The site on this NIPSNAP domain-containing protein from Pseudomonadota poses a problem of mixed chemistry. Its helices expose small and branched nonpolar side chains among long, positively charged ones, with strand and loop residues nearby. A binder has to cover the nonpolar surface without burying those charges unpaired. All structures and binding outcomes described here are computed, not measured.

Target sequence: MIVEERMYVLHTEVNIADYMAIYTSEGLPLQREILGGFLGYFTTEIGTQNQLVHFWAYADLEERRKRREKLAAQPGWQACLVKIRPMIMTMENRILVPTAFSPWPGAAPSLAAGSGQA

Starting nanobody: QWQLVESGGGLVQAGGSLRLSCTASGFLSRLDLVGWYRQTAGNEREWVAFIFKNGEIEYADSVKGRFTISRDNAKNTVYLQMNSLKPEDTAVYYCAAMSGGGGDDFDDDFYWGQGTPVTVSS

Computed backbone of the complex, before any changes:
């Protein structure tokens, strides 16, 4: 299993609520259905302003490639991207490999350091 | 990697017309979308008109009825016919395209031209 972290910083003059209104109505439903491994979507409270951070799980890079290719072909997703893309100043990503002691997505965080069985 | 080259910008009087062209480095049929943004000084690029892979066309409300987007696949060229131009249409016009993602590509899927300036005098 891999986890993709995606990090967007919106332009300073962009209201993040305007981005979210478009994204949640037009983009998010398609992303969740087609990518399938939604783990979370966050705004940064302290730190880089106008930043979004979101996470998606895949079995491997080949599954990621196939699912993202399918998403990119959706007319509804394309129409959403046309609207939100100019709001985004920078885009970065990382492919993460979970450690053996990482909890499954959707479980409550464990504070015990030894709770991982690795 | 896609390259997009715009042309056809210039100075025109209000009520006039202008036709922008964008030539792509590859076949237009391989793009998921292709079209136009514009940018005024101190503002974000705003979308203008796009053609999607399925042939659907969308226009921003501010240009509907005045602008027409079209393509010529044999020439790998997208056109923006701008009629009934207003001073508020003054901007740098950018051709943009998206090529479908997939594989191990982690980079931005959007490609931008260098821009062609359009000035509409009152």

Numbering is sequential along each chain and follows no antibody scheme. In the starting model, binder Leu33, Trp47, Phe50 and Phe52 gather around target Val82, and binder Tyr37 hydrogen-bonds to its backbone. In the binder's CDR3 loop, Met98 lies against target Leu81 and Phe110 against target Arg85. Each variant mutates the best binder so far, called the baseline, and is compared with it.

## Variant 1

When D32S+F52Y+G101R is introduced, the predicted complex is weaker. In the baseline, binder Phe52 covers target Gln78, Ala79 and Val82, while the other two positions only graze the target. The variant has no reliable pose, so its contacts cannot identify the harmful mutation.

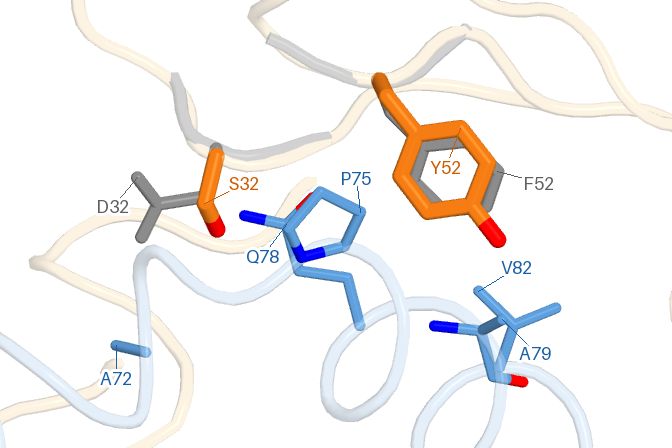
F52Y and D32S overlaid on the baseline pose near target Gln78, Ala79 and Val82, with old side chains gray, new ones orange and target residues blue. Here and below, any dashes link polar atoms that lie close in one sampled model; the text counts only contacts that most of the models share.

## Variant 2

Introducing G101D+G102N+F110S decreases the computed affinity. The mutations remove the ring that rests on target Arg85 and replace two glycines at the interface edge. Lost packing or reduced loop flexibility could be responsible, but the variant cannot be placed with confidence.

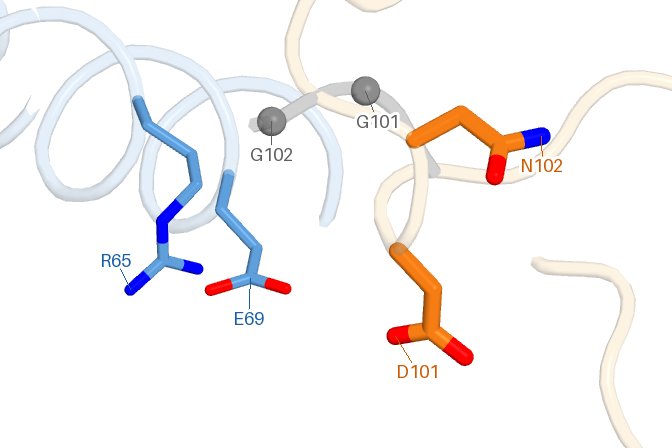
G101D and G102N overlaid on the baseline pose near target Arg65 and Glu69.

## Variant 3

The G103Y variant is predicted to associate about as readily as the baseline. Binder Gly103 has no stable partner, whereas the tyrosine reaches target Arg68. Binder Phe52 meanwhile loses contact with target Val82, so the two changes may offset each other. The baseline stays.

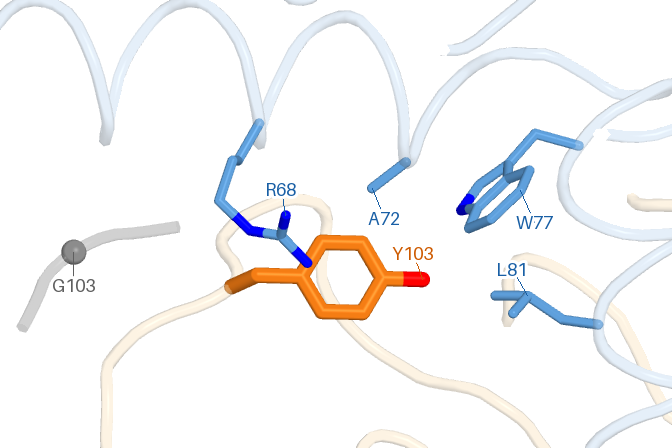
G103Y near target Arg68, Ala72, Trp77 and Leu81, with the baseline overlaid on the new pose.

## Variant 4

For D32H+G103T, the computed verdict is neutral. Binder position 32 trades a faint contact with target Gln78 for packing against target Ala72 and Ala73, and binder Thr103 meets target Arg65. These added contacts bring no clear benefit, and neither mutation is kept.

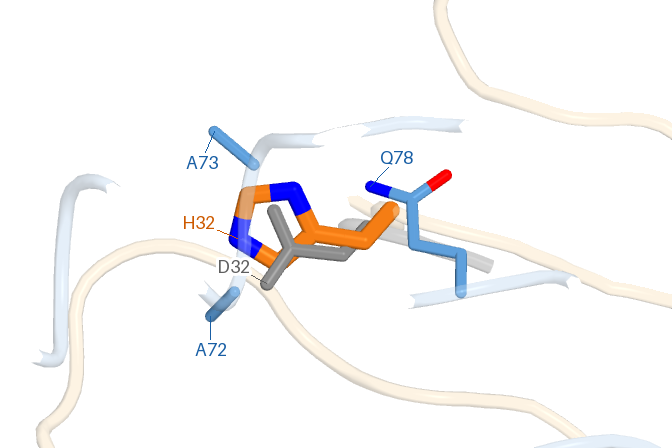
D32H beside target Ala72, Ala73 and Gln78.

## Variant 5

D32R+D105G+F110P is strongly unfavorable for predicted binding. Of the three original residues, only Phe110 makes a firm contact, with target Arg85, and the variant has no dependable pose. Proline may distort CDR3, and the shift toward positive charge may suit this arginine-rich site poorly.

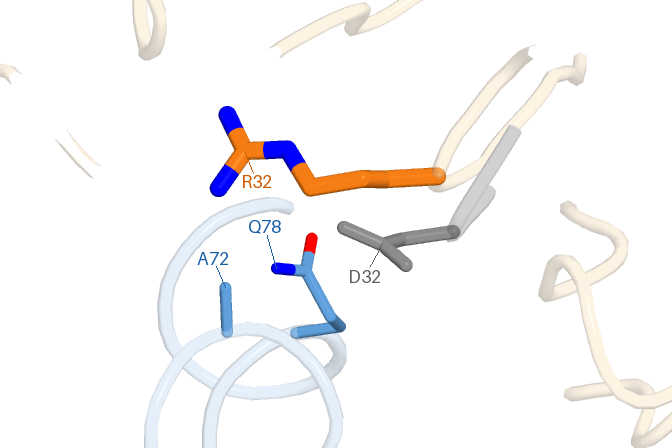
D32R beside target Ala72 and Gln78.

## Variant 6

With L33F+G103S, modelled binding improves. Binder Leu33 reaches only target Val82, while the larger phenylalanine spans target Gln78, Leu81 and Val82. Binder Asp32 also settles against target Gln78. Position 103 still has no stable contact, which points toward position 33, although the mutations are not tested separately. Both enter the baseline.

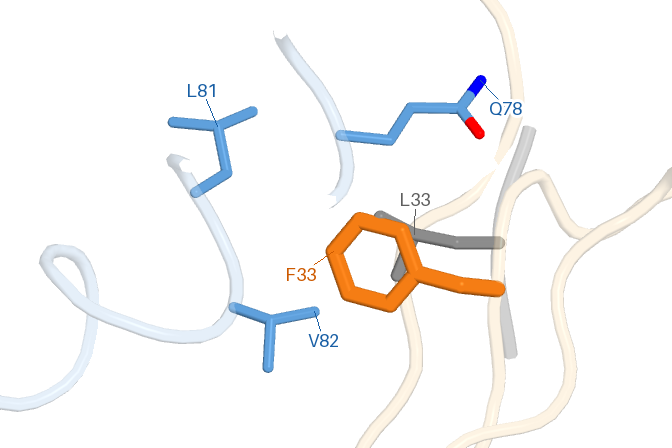
L33F beside target Gln78, Leu81 and Val82.

## Variant 7

When D32N+F52A+D104W is introduced, the predicted complex is much weaker. Alanine removes the ring covering target Gln78, Ala79 and Val82, and tryptophan replaces a negative charge that skims target Arg64 and Asn93. Either could be costly, but no reliable pose is available to distinguish the causes.

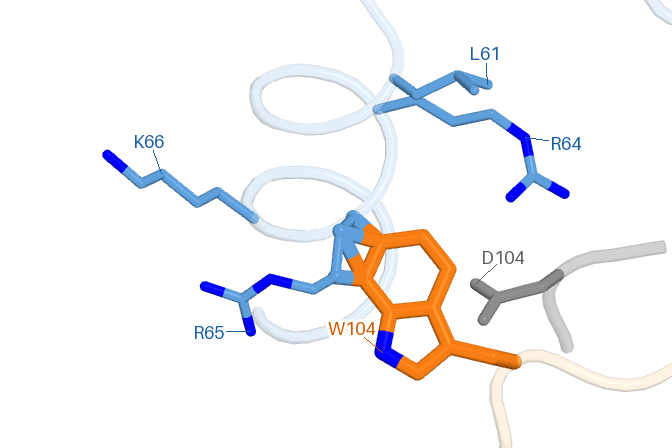
D104W near target Leu61, Arg64, Arg65 and Lys66.

## Variant 8

Introducing F33L+D108N+F110D lowers the expected affinity. Binder position 33 loses target Leu81, and binder Asp32 and Phe52 lose target Gln78 and Val82, respectively. The salt bridge to target Arg85 passes from binder Asp108 to Asp110, at the expense of the aromatic contact.

Binder Asp105 gains salt bridges to target Arg6 and Arg68, while binder Asp104 approaches the like-charged target Glu4. The new ion pairs apparently do not make up for the lost packing and possible repulsion.

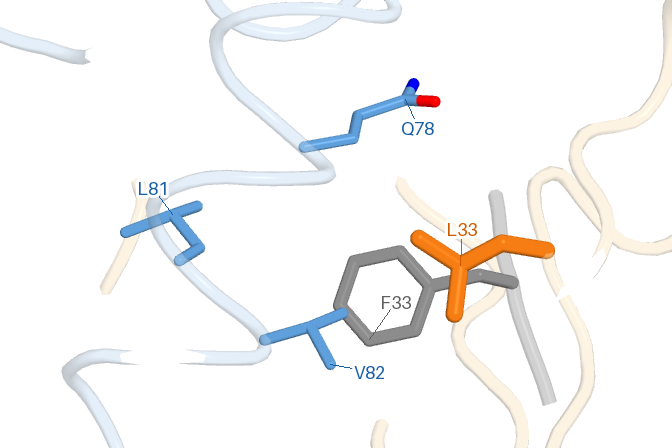
F33L beside target Gln78, Leu81 and Val82.

## Variant 9

The F106I variant is predicted to bind about as well as the baseline. Binder Phe106 only brushes target Asn93, whereas isoleucine lies along target Met91, Glu92 and Asn93. Touching more of this partly polar stretch seems to add little, and the mutation is not kept.

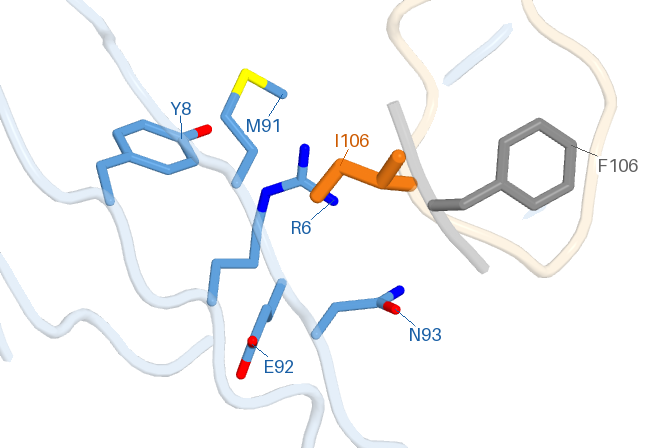
F106I near target Met91, Glu92 and Asn93.

## Variant 10

For F50L, the computed verdict is a large loss. Binder Phe50 sits against target Val82, but with leucine the nanobody adopts a different pose, leaving this position only a glancing contact with target Ala73. The broad, rigid ring may help set the binder's orientation.

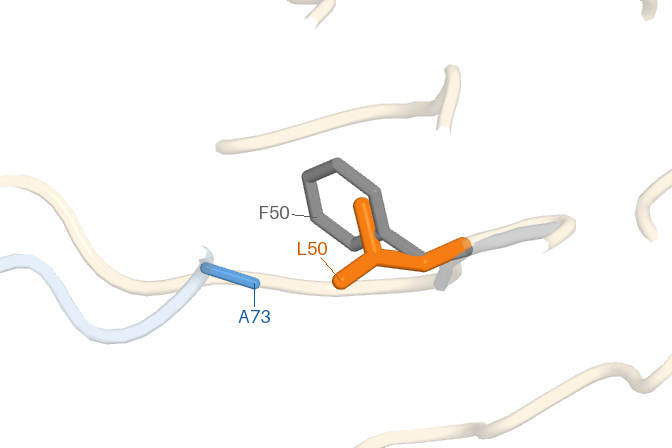
F50L near target Ala73, with the baseline overlaid on the new pose.

## Variant 11

F33A is favorable for predicted binding. Alanine gives up the ring's packing against target Gln78, Leu81 and Val82, retaining only a slight touch on the last, and binder Trp47 also loses target Val82. In exchange, binder Glu58 forms a salt bridge with target Lys83, binder Asp107 forms one with target Arg85, and binder Met98 reaches target Gln78.

A small side chain may let the surrounding residues seat better. Size alone is not the explanation, since the phenylalanine variants outperform their leucine counterparts, albeit alongside other mutations. Ala33 joins Ser103 in the baseline.

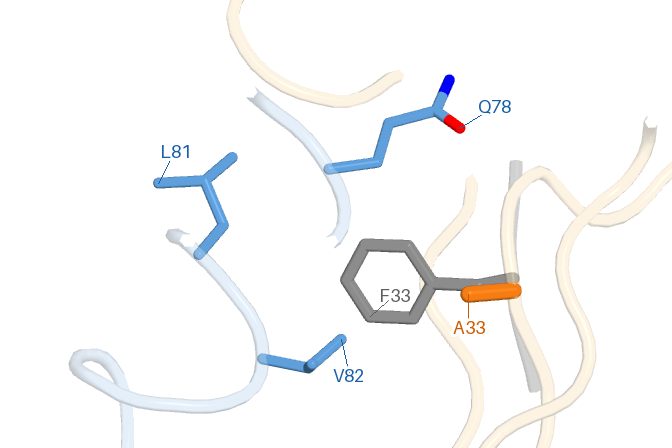
F33A beside target Gln78, Leu81 and Val82.

## Variant 12

With F50L on the new baseline, modelled binding suffers severely. The ring that contacts target Val82 is removed, and no trustworthy pose emerges. The same result on two backgrounds suggests that hydrophobicity alone is insufficient at binder position 50.

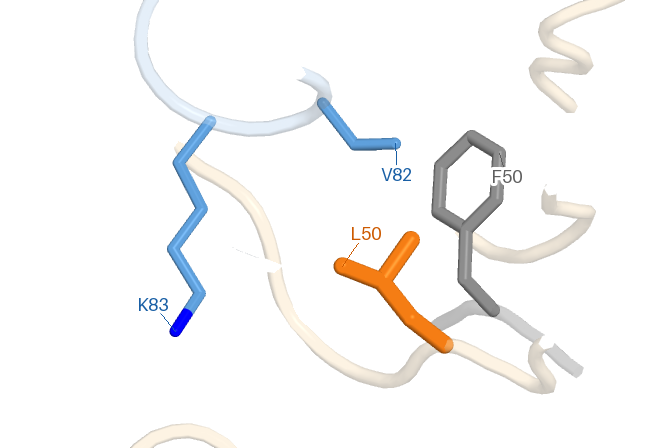
F50L beside target Val82 and Lys83.

## Variant 13

When D32Q is introduced, the predicted complex is weaker. Both aspartate and the longer, neutral glutamine lie against target Gln78. Elsewhere, binder Met98 gains target Val82 and binder Phe110 loses target Leu81. These small changes do not clearly explain the result.

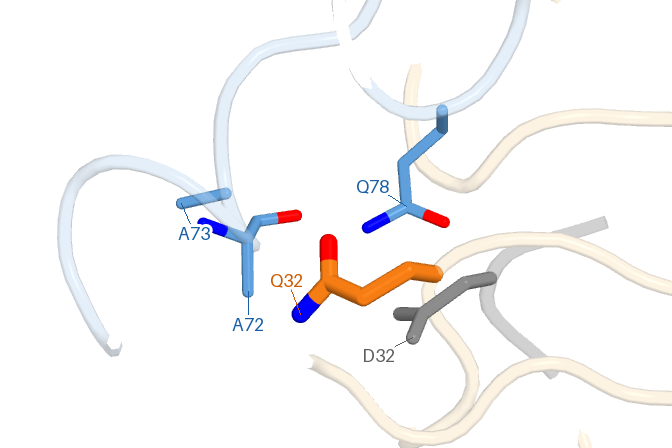
D32Q beside target Ala72, Ala73 and Gln78.

## Variant 14

Introducing F50L+K53R+M98L sharply decreases the computed affinity. Binder Leu50 retains target Val82, binder Leu98 adds it to the methionine's contacts, and position 53 remains without a partner. Although binder Trp112 gains target Pro86, binder Tyr37 loses its packing against target Val82, and binder Asp107 loses its bridge to target Arg85. F50L is the likeliest cause, given its effect alone.

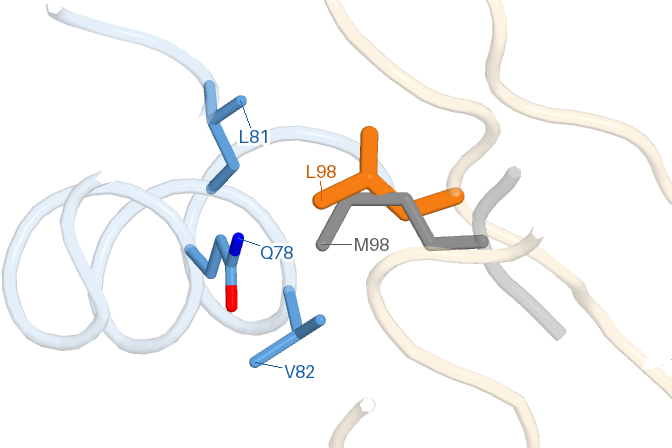
M98L beside target Gln78, Leu81 and Val82.

## Variant 15

The D32N+F50L variant is predicted to associate less readily than the baseline. Binder Asn32 now hydrogen-bonds to target Gln78, and binder Leu50 touches target Lys83 as well as Val82. However, binder Tyr37 and Phe52 lose packing against target Val82 and Gln78, respectively. Leucine at position 50 again appears to unsettle its neighbors, even when its own contact survives.

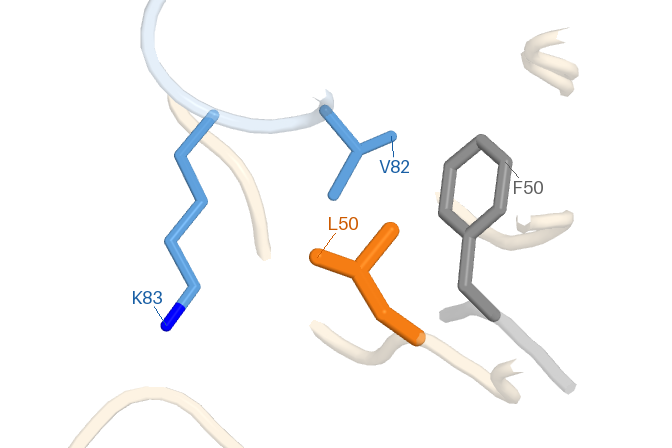
F50L next to target Val82 and Lys83.

## Variant 16

For D32N+F52L+F106W, the computed verdict is a gain. Binder Asn32 stays against target Gln78. Binder Leu52 keeps target Gln78 and Ala79 but exchanges Val82 for Pro75, while binder Phe50 extends onto target Ala79 and Lys83. The smaller leucine may give that ring more room along the helix.

Binder Trp106 covers target Arg6, Tyr8 and Met91, where phenylalanine only grazes the methionine, and the salt bridge from binder Asp107 moves from target Arg85 to Arg68. This comparison cannot apportion the benefit, and all three mutations enter the baseline.

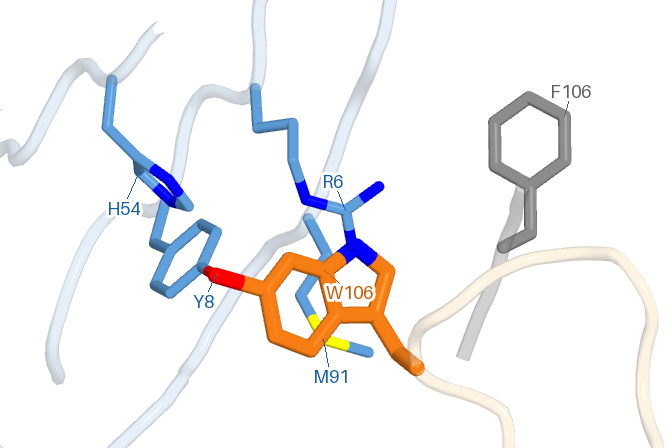
F106W near target Arg6, Tyr8 and Met91, with the earlier binder overlaid on the new pose.

## Variant 17

S103A+W106I has essentially no effect on predicted binding. Binder Ala103 lightly touches target Arg64 and Arg68. Binder Ile106 keeps target Met91 but trades Arg6 and Tyr8 for Glu92 and Asn93, and binder Asp107 loses its bridge to target Arg68. Neither the tryptophan nor that bridge appears essential. The baseline is unchanged.

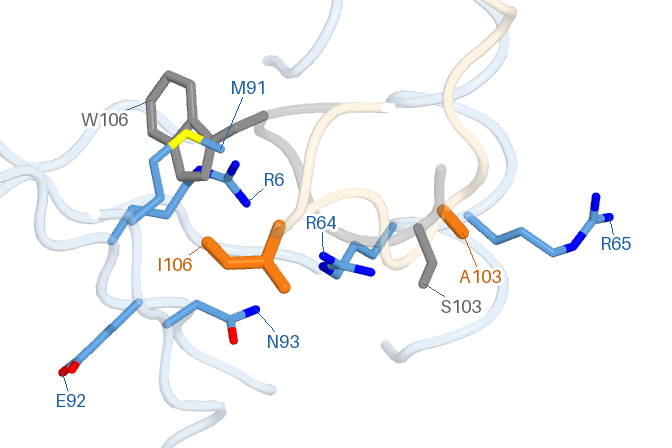
W106I and S103A near target Arg64, Met91, Glu92 and Asn93, with the baseline overlaid on the new pose.

## Variant 18

With N32S+L52M, modelled binding suffers greatly. Binder Ser32 hydrogen-bonds to target Gln78, but binder Met52 retains only target Ala79, losing Pro75 and Gln78. The pose shifts, and binder Asp107 parts from target Arg68. Flexible methionine may locate this helix less well than branched leucine, though the serine could also contribute.

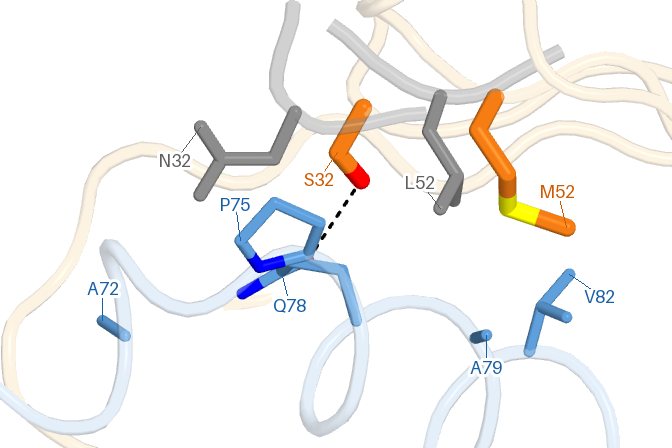
L52M and N32S beside target Pro75, Gln78 and Ala79.

## Variant 19

When N32D+W106F is introduced, the predicted complex is about as tight as before. Binder Asp32 keeps the contact with target Gln78, and binder Phe106 loses target Arg6 but covers Tyr8, Leu81, Arg85 and Met91. The baseline stays. Because this variant reverses two mutations of variant 16 at little cost, the remaining one, F52L, probably accounts for most of that gain.

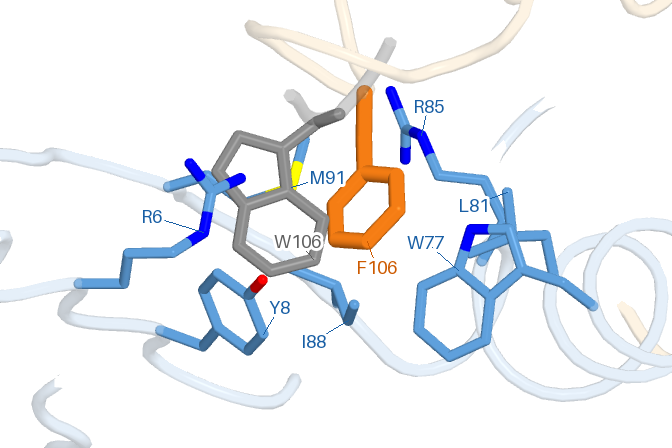
W106F near target Tyr8, Leu81, Arg85 and Met91.

## The final design

The best design is variant 16, which carries D32N+L33A+F52L+G103S+F106W relative to the starting nanobody. It is predicted to bind far better than the start, with moderate confidence in the modelled interface.

Final sequence: QWQLVESGGGLVQAGGSLRLSCTASGFLSRLNAVGWYRQTAGNEREWVAFILKNGEIEYADSVKGRFTISRDNAKNTVYLQMNSLKPEDTAVYYCAAMSGGGSDDWDDDFYWGQGTPVTVSS

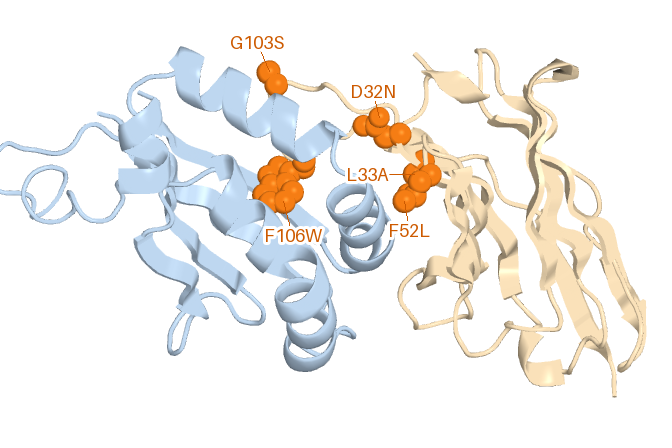
The final complex, with the target pale blue, the binder pale orange and side chains that differ from the start as orange spheres.

## What the target asks of a binder

The predictions favor a closely fitted, largely nonpolar surface over the helical stretch from target Pro75 to Pro86. The clearest preference is for phenylalanine at binder position 50, covering target Ala79, Val82 and Lys83. Around it, the models favor a small alanine at binder position 33 and probably a branched leucine at 52. Binder Tyr37, Trp47 and Met98 complete this surface, and binder Glu58 pairs with target Lys83, though none is tested alone. Binder Phe110, against target Arg85, also seems worth keeping, since every variant replacing it fares worse, always alongside other mutations.

Binder position 32 suits a short aspartate or asparagine against target Gln78. Position 106 accepts tryptophan, phenylalanine or isoleucine near target Met91, and position 103 tolerates varied side chains.

The predictions argue against leucine at binder position 50, glutamine at 32 and, less directly, alanine or methionine at 52. They also disfavor gaining a hydrogen bond or salt bridge at the edge when it comes with poorer seating on the central helix.